Client: The target is a DUF928 domain-containing protein from Cyanophyceae.

Target sequence: MNLVKTPAIPLSLWVGLWVGLSALSPSIALANPTDPSQADSQGAGSWRRFVEFFQREREDRSRGEPGLSRGPDVPPDDSFCIVTPGRREVVWHQQPMFVMQGQVNRMHLRPAWKDLTQPAPATLGTDSATPNADGFVTTRFGNLALEPGAEYEWLFYDTPADDLLYRLPFSIMAAGKERDQIAADLAQMETELAQQGANREAIAQAKAAYFLEKDMPADALHVLFAVANPTPDWVALQSEAIAAICSFPLGL

Starting minibinder: PLMSDRTAEEITADVQAKADAYDHEGAAEVIQEARGDPNLYFELYRRLVTGILKEFLDERERR

Backbone model:
């Protein structure tokens, strides 16, 4: 009927990246149990519905068993949610935005502790994990510039007594052609959009889409959350992203 | 190599197809199965977040 929106939004590359979608949709679509919601947003809305399924399921389980986690390398259940960067992601930004929701006592950033026969590396930055006006925590640990190719750990502490809740390893993209090409692409994009009169949010949206095409969501979220003085509509987008990501207890 | 015979891309497509068909328990089951291979699972998670964000940005752009 009018799934035409699909073309209009080509979830773009989302759709274009997934060949399998076309192969799978056809036959299975006929088994849609109740779906009138072809009113749906074009197949593209399927993630939103899936997210809503998990949101309802999480609410049912919210009085479940907190603290099933057995140490800092196993994520806790619903006590807090890591939005970005994700575990073991390779991040292009050297001053990445760190975003989480929920309550922890404090957070540390340090180089990855790889050789356990040596003392742990010194902490590079600390943050009190204080929620902003919109109810989530953002930090750049004082804008520390991280080294290309290096590995880091984001640490979460429960109390002043240094009870480590979780240790999240990630790395910064190494110096080289790929890093340089991304820098060049972003600079060109920003120049072209600024010449067209695009505002800060339009430029950020284009940059986020660029990173998503490369399957680099930490960097897309970085640009999403780095906009200064965002409009209410942009804040709503940020909040929707957090809610969707945190509805999946997938944080590892 | 991978614990399953499928790549993260193929697993992601499977999750997408199940979500499109409103088989949410089936989609969740695929995700849970991937947790048995941590390297596969981190890639799957990253791709799922990518897909969610793409949809949200596309919805915004369509206005």
């Amino acid at each position: 009927m009018n799934l035409v929106k699909t073309p209009a939004i080509p979830l773009s590359l989302w759709v274009g990246l997934w060949v399998g979608l076309s192969a799978l949709s056809p036959s299975i679509a006929l088994a849609n149990p109740t779906d009138p919601s072809q009113a749906d947003s074009q197949g593209a809305g399927s993630w939103r519905r899936f997210v809503e399924f998990f949101q309802r399921e999480r609410e049912d389980r919210s009085r479940g068993e907190p603290g099933l986690s057995r140490g800092p390398d196993v994520p806790p259940d619903d006590s807090f949610c890591i939005v970005t960067p994700g575990r073991r992601e390779v991040v292009w930004h050297q001053q990445p935005m760190f975003v989480m929701q929920g309550q922890v006592n404090r957070m540390h950033l340090r180089p990855a502790w790889k050789d356990l026969t040596q003392p742990a590396p010194a902490t590079l930055g600390t943050d009190s994990a204080t929620p902003n006006a919109d109810g989530f925590v953002t930090t750049r640990f004082g804008n520390l510039a991280l080294e290309p190719g290096a590995e880091y750990e984001w640490l979460f502490y429960d109390t002043p007594a240094d009870d480590l809740l979780y240790r999240l390893p990630f790395s910064i993209m190494a110096a080289g052609k790929e890093r340089d090409q991304i820098a060049a692409d972003l600079a060109q994009m920003e120049t072209e959009l600024a010449q067209q009169g695009a505002n800060r949010e339009a430029i950020a949206q284009a940059k986020a889409a660029y990173f998503l095409e490369k399957d680099m969501p930490a960097d897309a979220l970085h640009v999403l959350f780095a906009v200064a003085n965002p409009t209410p509509d942009w804040v709503a987008l940020q909040s929707e992203a957090i809610a969707a990501i945190c509805s999946f207890p997938l944080g590892l | 190599p991978l614990m399953s015979d499928r790549t993260a891309e193929e697993i992601t497509a499977d999750v997408q197809a199940k979500a499109d068909a409103y088989d949410h328990e089936g989609a969740a089951e695929v995700i849970q199965e991937a947790r048995g291979d941590p390297n596969l699972y981190f890639e799957l998670y990253r791709r799922l977040v990518t897909g969610i964000l793409k949809e949200f940005l596309d919805e915004r752009e369509r206005r």

Consultant: Every structure and binding outcome here is predicted rather than measured.

Client: The binder's V49, in helix 3, rests on the target's P217 and I245. Would V49W bind better or worse than our starting template?

Consultant: Worse, by prediction. Tryptophan keeps those contacts and reaches target F248, but the binder shifts, suggesting that the ring is too bulky here.

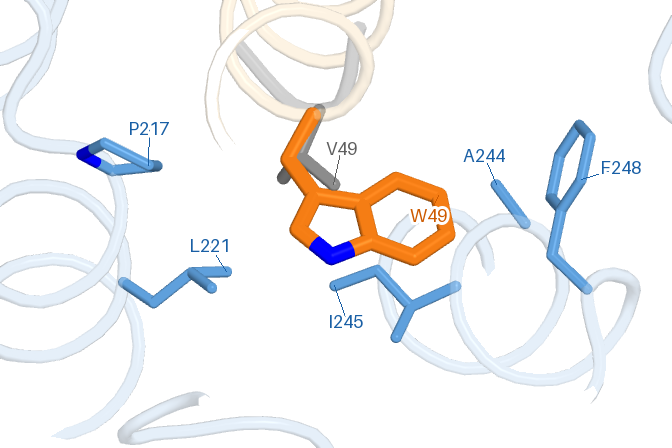
V49W near target P217, I245 and F248, with the old side chain gray, the new one orange and target residues blue. Throughout, dashed lines are the polar contacts of just the one model drawn; a bond that most other predictions lack is treated as absent in the text.

Client: Binder E55 touches target G45 and W47 and hydrogen-bonds to the backbone of W47 and R48. Is E55I good or bad news?

Consultant: Bad news: predicted binding suffers. Isoleucine finds no lasting partner, and its side chain cannot form hydrogen bonds, which probably explains the loss.

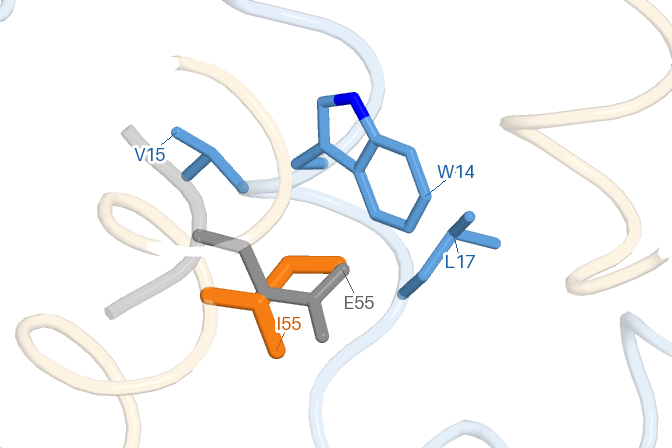
E55I with target W14, V15 and L17.

Client: Binder A28, in helix 2, touches target F54, while binder Y41 contacts target L250 and hydrogen-bonds to its backbone. What is your estimate for A28I/Y41F?

Consultant: It preserves binding, by this estimate, so the template stays. I28 spreads across target F50, F53 and F54, while F41 only grazes L250 and L252. A gain may offset a loss, but the mutations aren't separated.

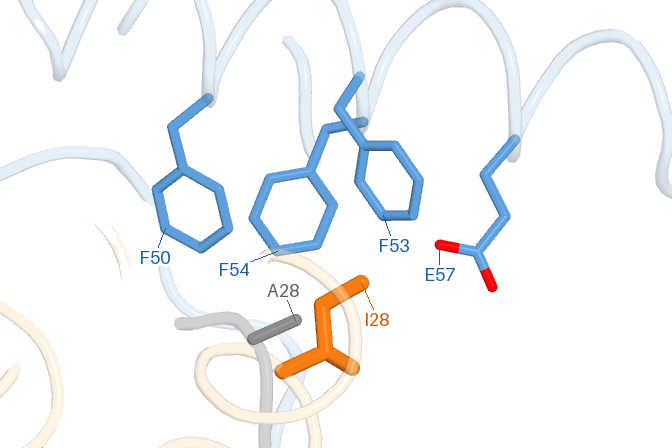
A28I beside target F50, F53 and F54.

Client: Binder R47 forms a salt bridge with target D215. Is binding gained or reduced with R47I?

Consultant: Gained, in the prediction, and this becomes the template. I47 has no stable target contact, so its own interactions don't explain the gain. The binder repositions, which may help: its helix 1 loses contacts with target W47, its H24 and A28 meet target F248, and its I52 reaches target A244.

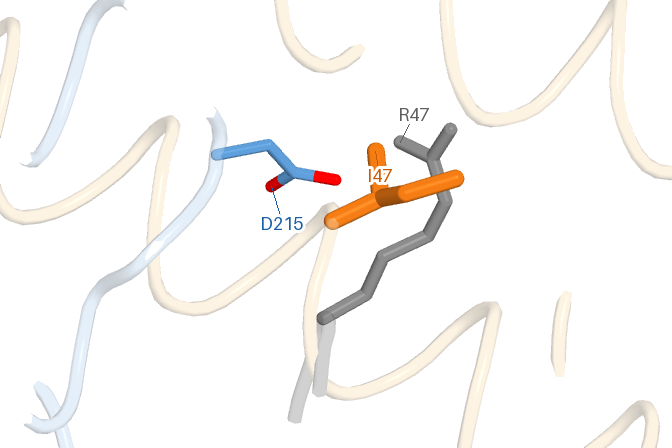
R47I near target D215.

Client: Binder L57 lies against target A208, A209 and L212. What's L57N likely to do?

Consultant: Likely diminish predicted binding sharply. No reliable bound arrangement emerges, so there are no new contacts to read. Polar asparagine is presumably a poor cover for this nonpolar patch of helix.

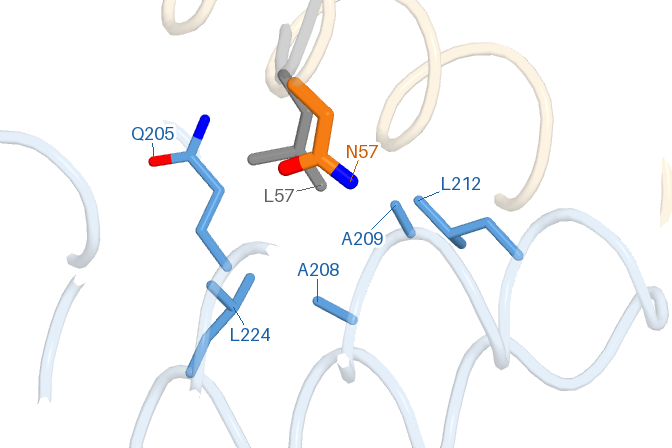
L57N overlaid on the template's pose, near target A208, A209 and L212.

Client: Binder Y45 touches target L250 and G251 and hydrogen-bonds to the F248 backbone. Binder R60 hydrogen-bonds to target Q205 and leans on W234. Would Y45R/R60H bind better or worse?

Consultant: Worse than the template, as modelled. R45 bonds instead to the backbone of target I82 and V83, while H60 contacts target D233, W234 and L237 without the Q205 bond. Either mutation could be responsible.

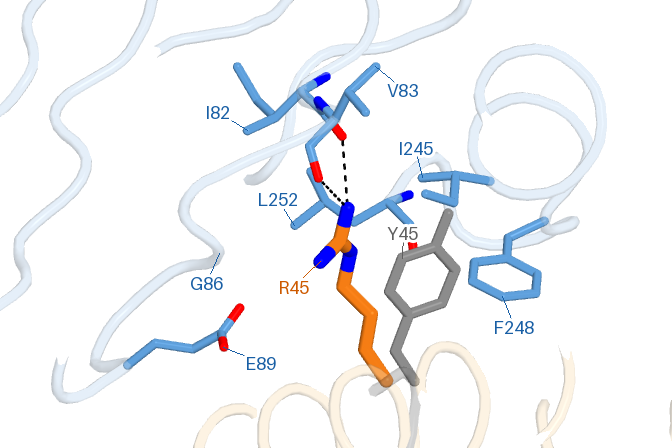
Y45R with target I82, V83 and F248.

Client: Binder H24, in helix 2, sits against target F248. Is H24I good or bad news?

Consultant: Neutral news: predicted binding is about the same, and H24 stays. Isoleucine also meets F248, suggesting that this contact doesn't depend on histidine's polar ring.

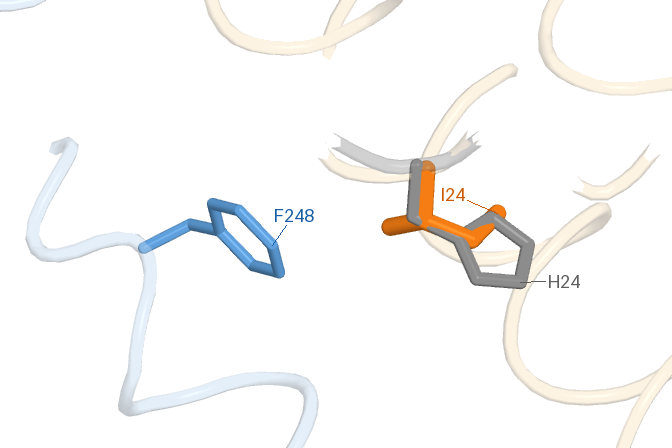
H24I beside target F248.

Client: Binder F42 rests on target R87, while binder T50 touches target L212 and hydrogen-bonds to D215. Do you estimate that F42L/T50Y strengthens, weakens or preserves binding?

Consultant: Weakens it greatly, by this estimate, and the binder cannot be placed with confidence. Tyrosine may crowd the space threonine occupies, but the blame can't be assigned to either mutation alone.

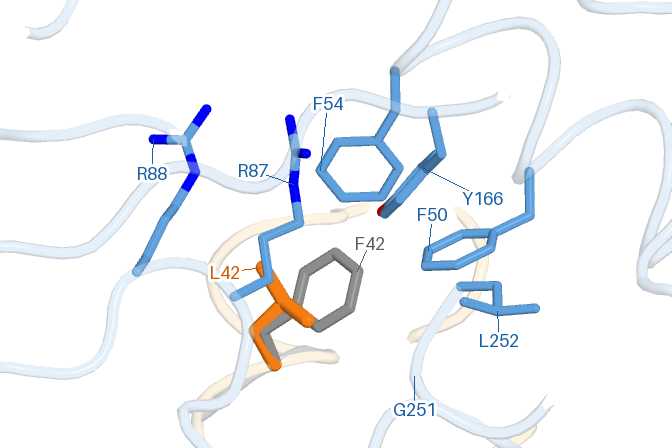
F42L overlaid on the template's pose, near target R87 and R88.

Client: Is binding gained or reduced with T50M alone, replacing that same partner of target L212 and D215?

Consultant: Greatly reduced, the prediction says. Methionine touches target L212, D215 and P217 but loses the hydrogen bond, and binder K54 loses its salt bridge to target E213. Threonine's small size and hydroxyl both seem to suit this spot.

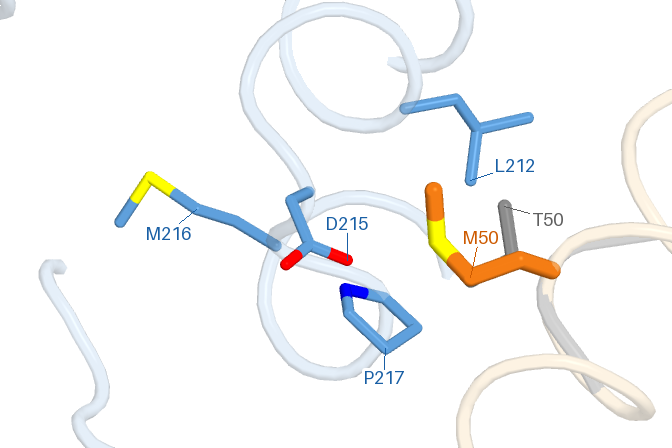
T50M among target L212, D215 and P217.

Client: Binder A28 now touches target F248, and binder L57 covers target A208, A209 and L212. What's A28M/L57E likely to do?

Consultant: Likely diminish binding severely, with no dependable complex predicted. Burying a charge on that nonpolar patch is a plausible cause, consistent with L57N, although A28M may contribute.

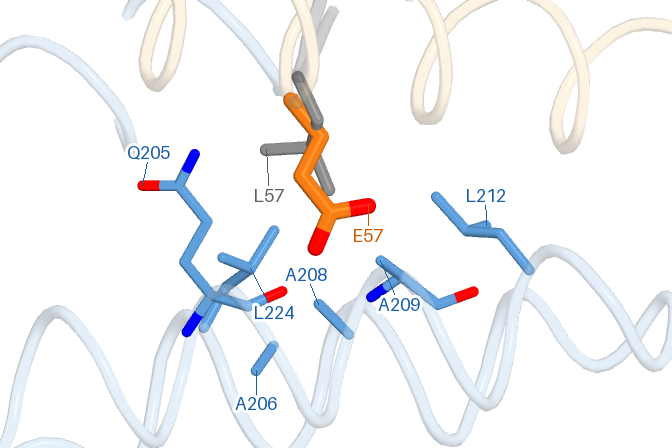
L57E overlaid on the template's pose, near target A208, A209 and L212.

Client: Binder K54 lies along target L212 and E213, forming a salt bridge with the latter. Would K54L bind better or worse?

Consultant: Worse, as computed. Leucine keeps the L212 contact but lets go of E213. Lysine probably does double duty, laying its hydrocarbon stem on the leucine and offering its charged tip to the glutamate.

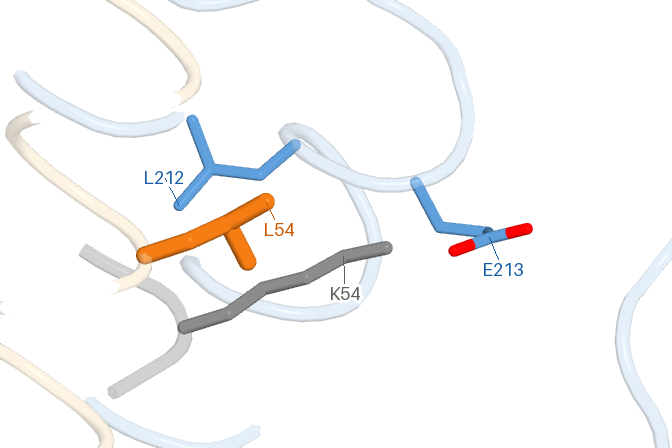
K54L beside target L212 and E213.

Client: And is K54I good or bad news, at the same position beside target L212 and E213?

Consultant: Bad news: binding is expected to suffer. Isoleucine touches target W14 and L212, but the salt bridge is again missing, and binder R46 loses its hydrogen bond to the target's D215 backbone. Both replacements point to the value of lysine's charge.

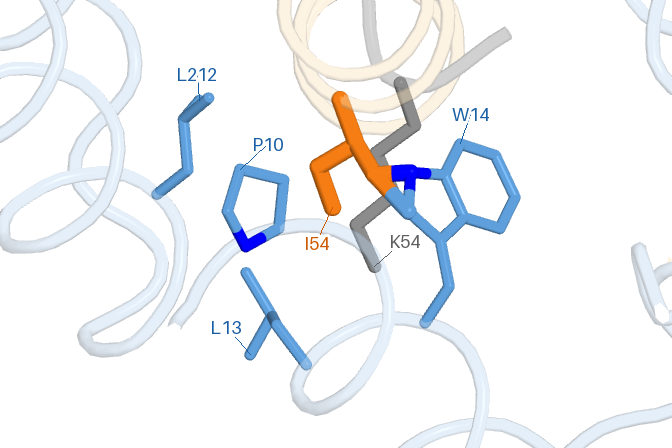
K54I with target W14 and L212.

Client: What is your best estimate for L57F, replacing the leucine on target A208, A209 and L212?

Consultant: It weakens predicted binding, though less drastically than L57N. The ring contacts target Q205, A208, L212 and L237 as the binder moves. Nonpolar character appears to matter here, with leucine's shape fitting better than a broad ring.

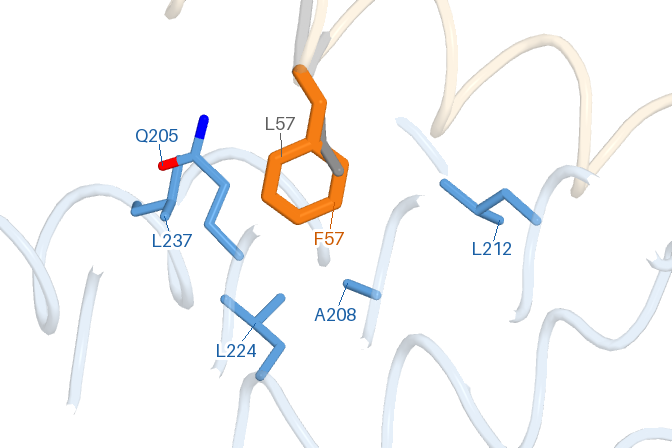
L57F among target Q205, A208, L212 and L237.

Client: Binder I52 nestles against target A244 and F248. Is binding gained or reduced with I52V?

Consultant: Reduced, in the model. Valine leaves both partners and meets target F50 in an altered pose. Being one carbon smaller, it may lack the reach to fill the original site.

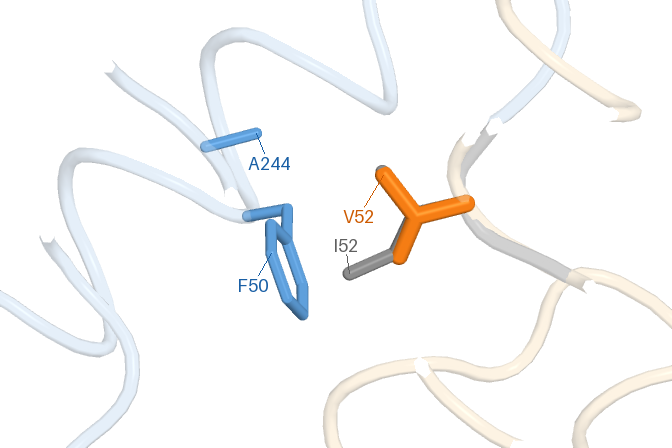
I52V with target F50 and A244.

Client: Binder F42, early in helix 3, lies against target R87. What's F42D likely to do?

Consultant: Likely enhance binding, by prediction, so it joins R47I in the template. Aspartate keeps the contact and forms salt bridges with target R87 and R88. A negative charge plausibly suits this basic loop better than an aromatic ring, although contacts elsewhere also rearrange.

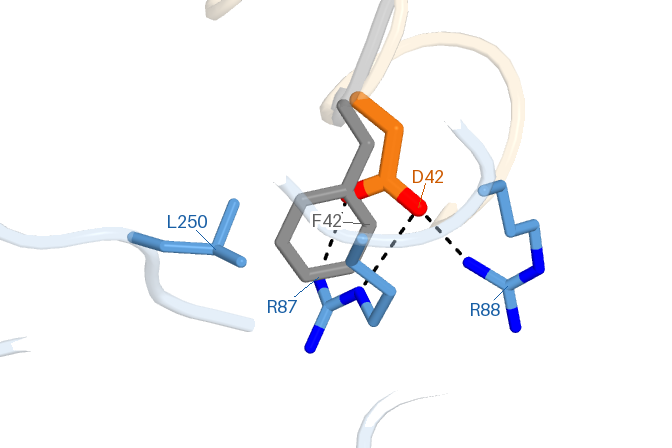
F42D beside target R87 and R88.

Client: Binder N39 hydrogen-bonds to target R88, and binder F56 contacts target W47, L237, E240, A241 and A244. Would N39A/F56T bind better or worse?

Consultant: Better, as predicted, and both mutations are carried forward. A39 only brushes target R88, and T56 skims L237, E240 and A241, so local contacts don't explain it. The binder resettles, bringing its H24 and E25 onto target F248 and restoring its R46 bond to the target's D215 backbone. Shedding bulk may permit that, but neither mutation can be credited alone.

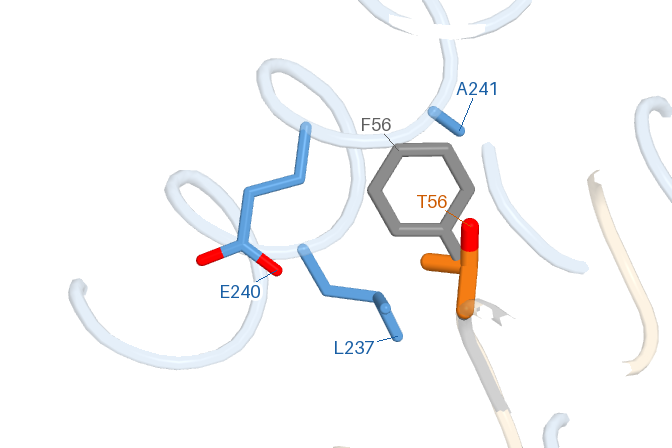
F56T near target L237, E240 and A241.

Client: Binder D42 forms salt bridges with target R87 and R88. Is D42H good or bad news?

Consultant: Bad news: modelled binding drops. Histidine touches and hydrogen-bonds to R87, but the salt bridges disappear. Together with F42D, this suggests that the loop prefers a negative charge to a merely polar partner.

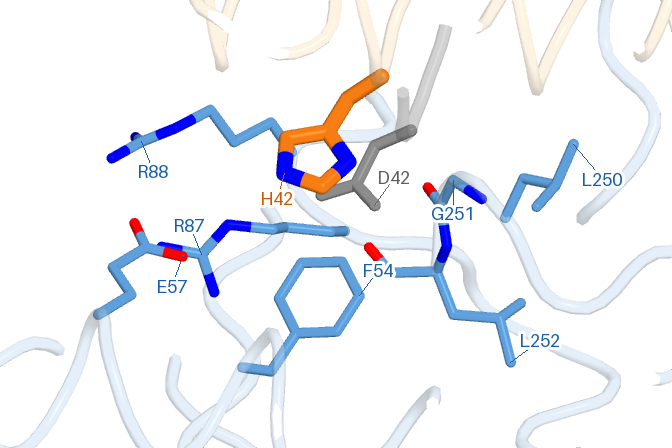
D42H beside target R87 and R88.

Client: Which design is best overall?

Consultant: The one carrying N39A/F42D/R47I/F56T. It is predicted to bind far better than the start, with a confidently modelled interface.

Its sequence: PLMSDRTAEEITADVQAKADAYDHEGAAEVIQEARGDPALYDELYRILVTGILKETLDERERR

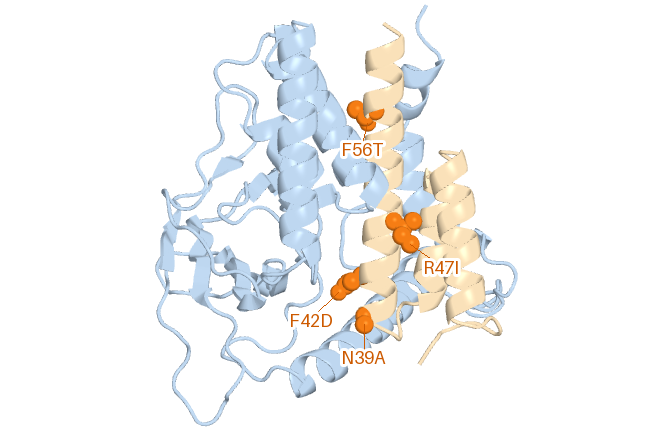
The whole final complex, with the target pale blue, the binder pale orange and side chains that differ from the start as orange spheres.

Client: What does this target want from a binder?

Consultant: The predictions favor an interface carried mainly by binder helix 3, with a center of medium-sized aliphatic side chains. Binder V49 meets target P217 and I245, binder I52 meets target A244, I245 and F248, and binder L57 ends up by target Q205 and L237. Binder L53, never varied, also sits in this core, while helix 2 helps cover target F248 and accepts histidine or isoleucine at 24.

Around that center, they favor matched polar groups: aspartate at binder 42 for target R87 and R88, threonine at 50 for target D215, and lysine at 54 for target E213. The binder's Y41, Y45, R46 and R60 add hydrogen bonds, though their individual worth is untested. Isoleucine at 47, and alanine at 39 together with threonine at 56, are favored despite making little contact.

They argue against extra bulk at binder positions 49, 50 and 57, a shorter side chain at 52, a polar one at 57, and trading the charges of K54 or E55 for nonpolar side chains.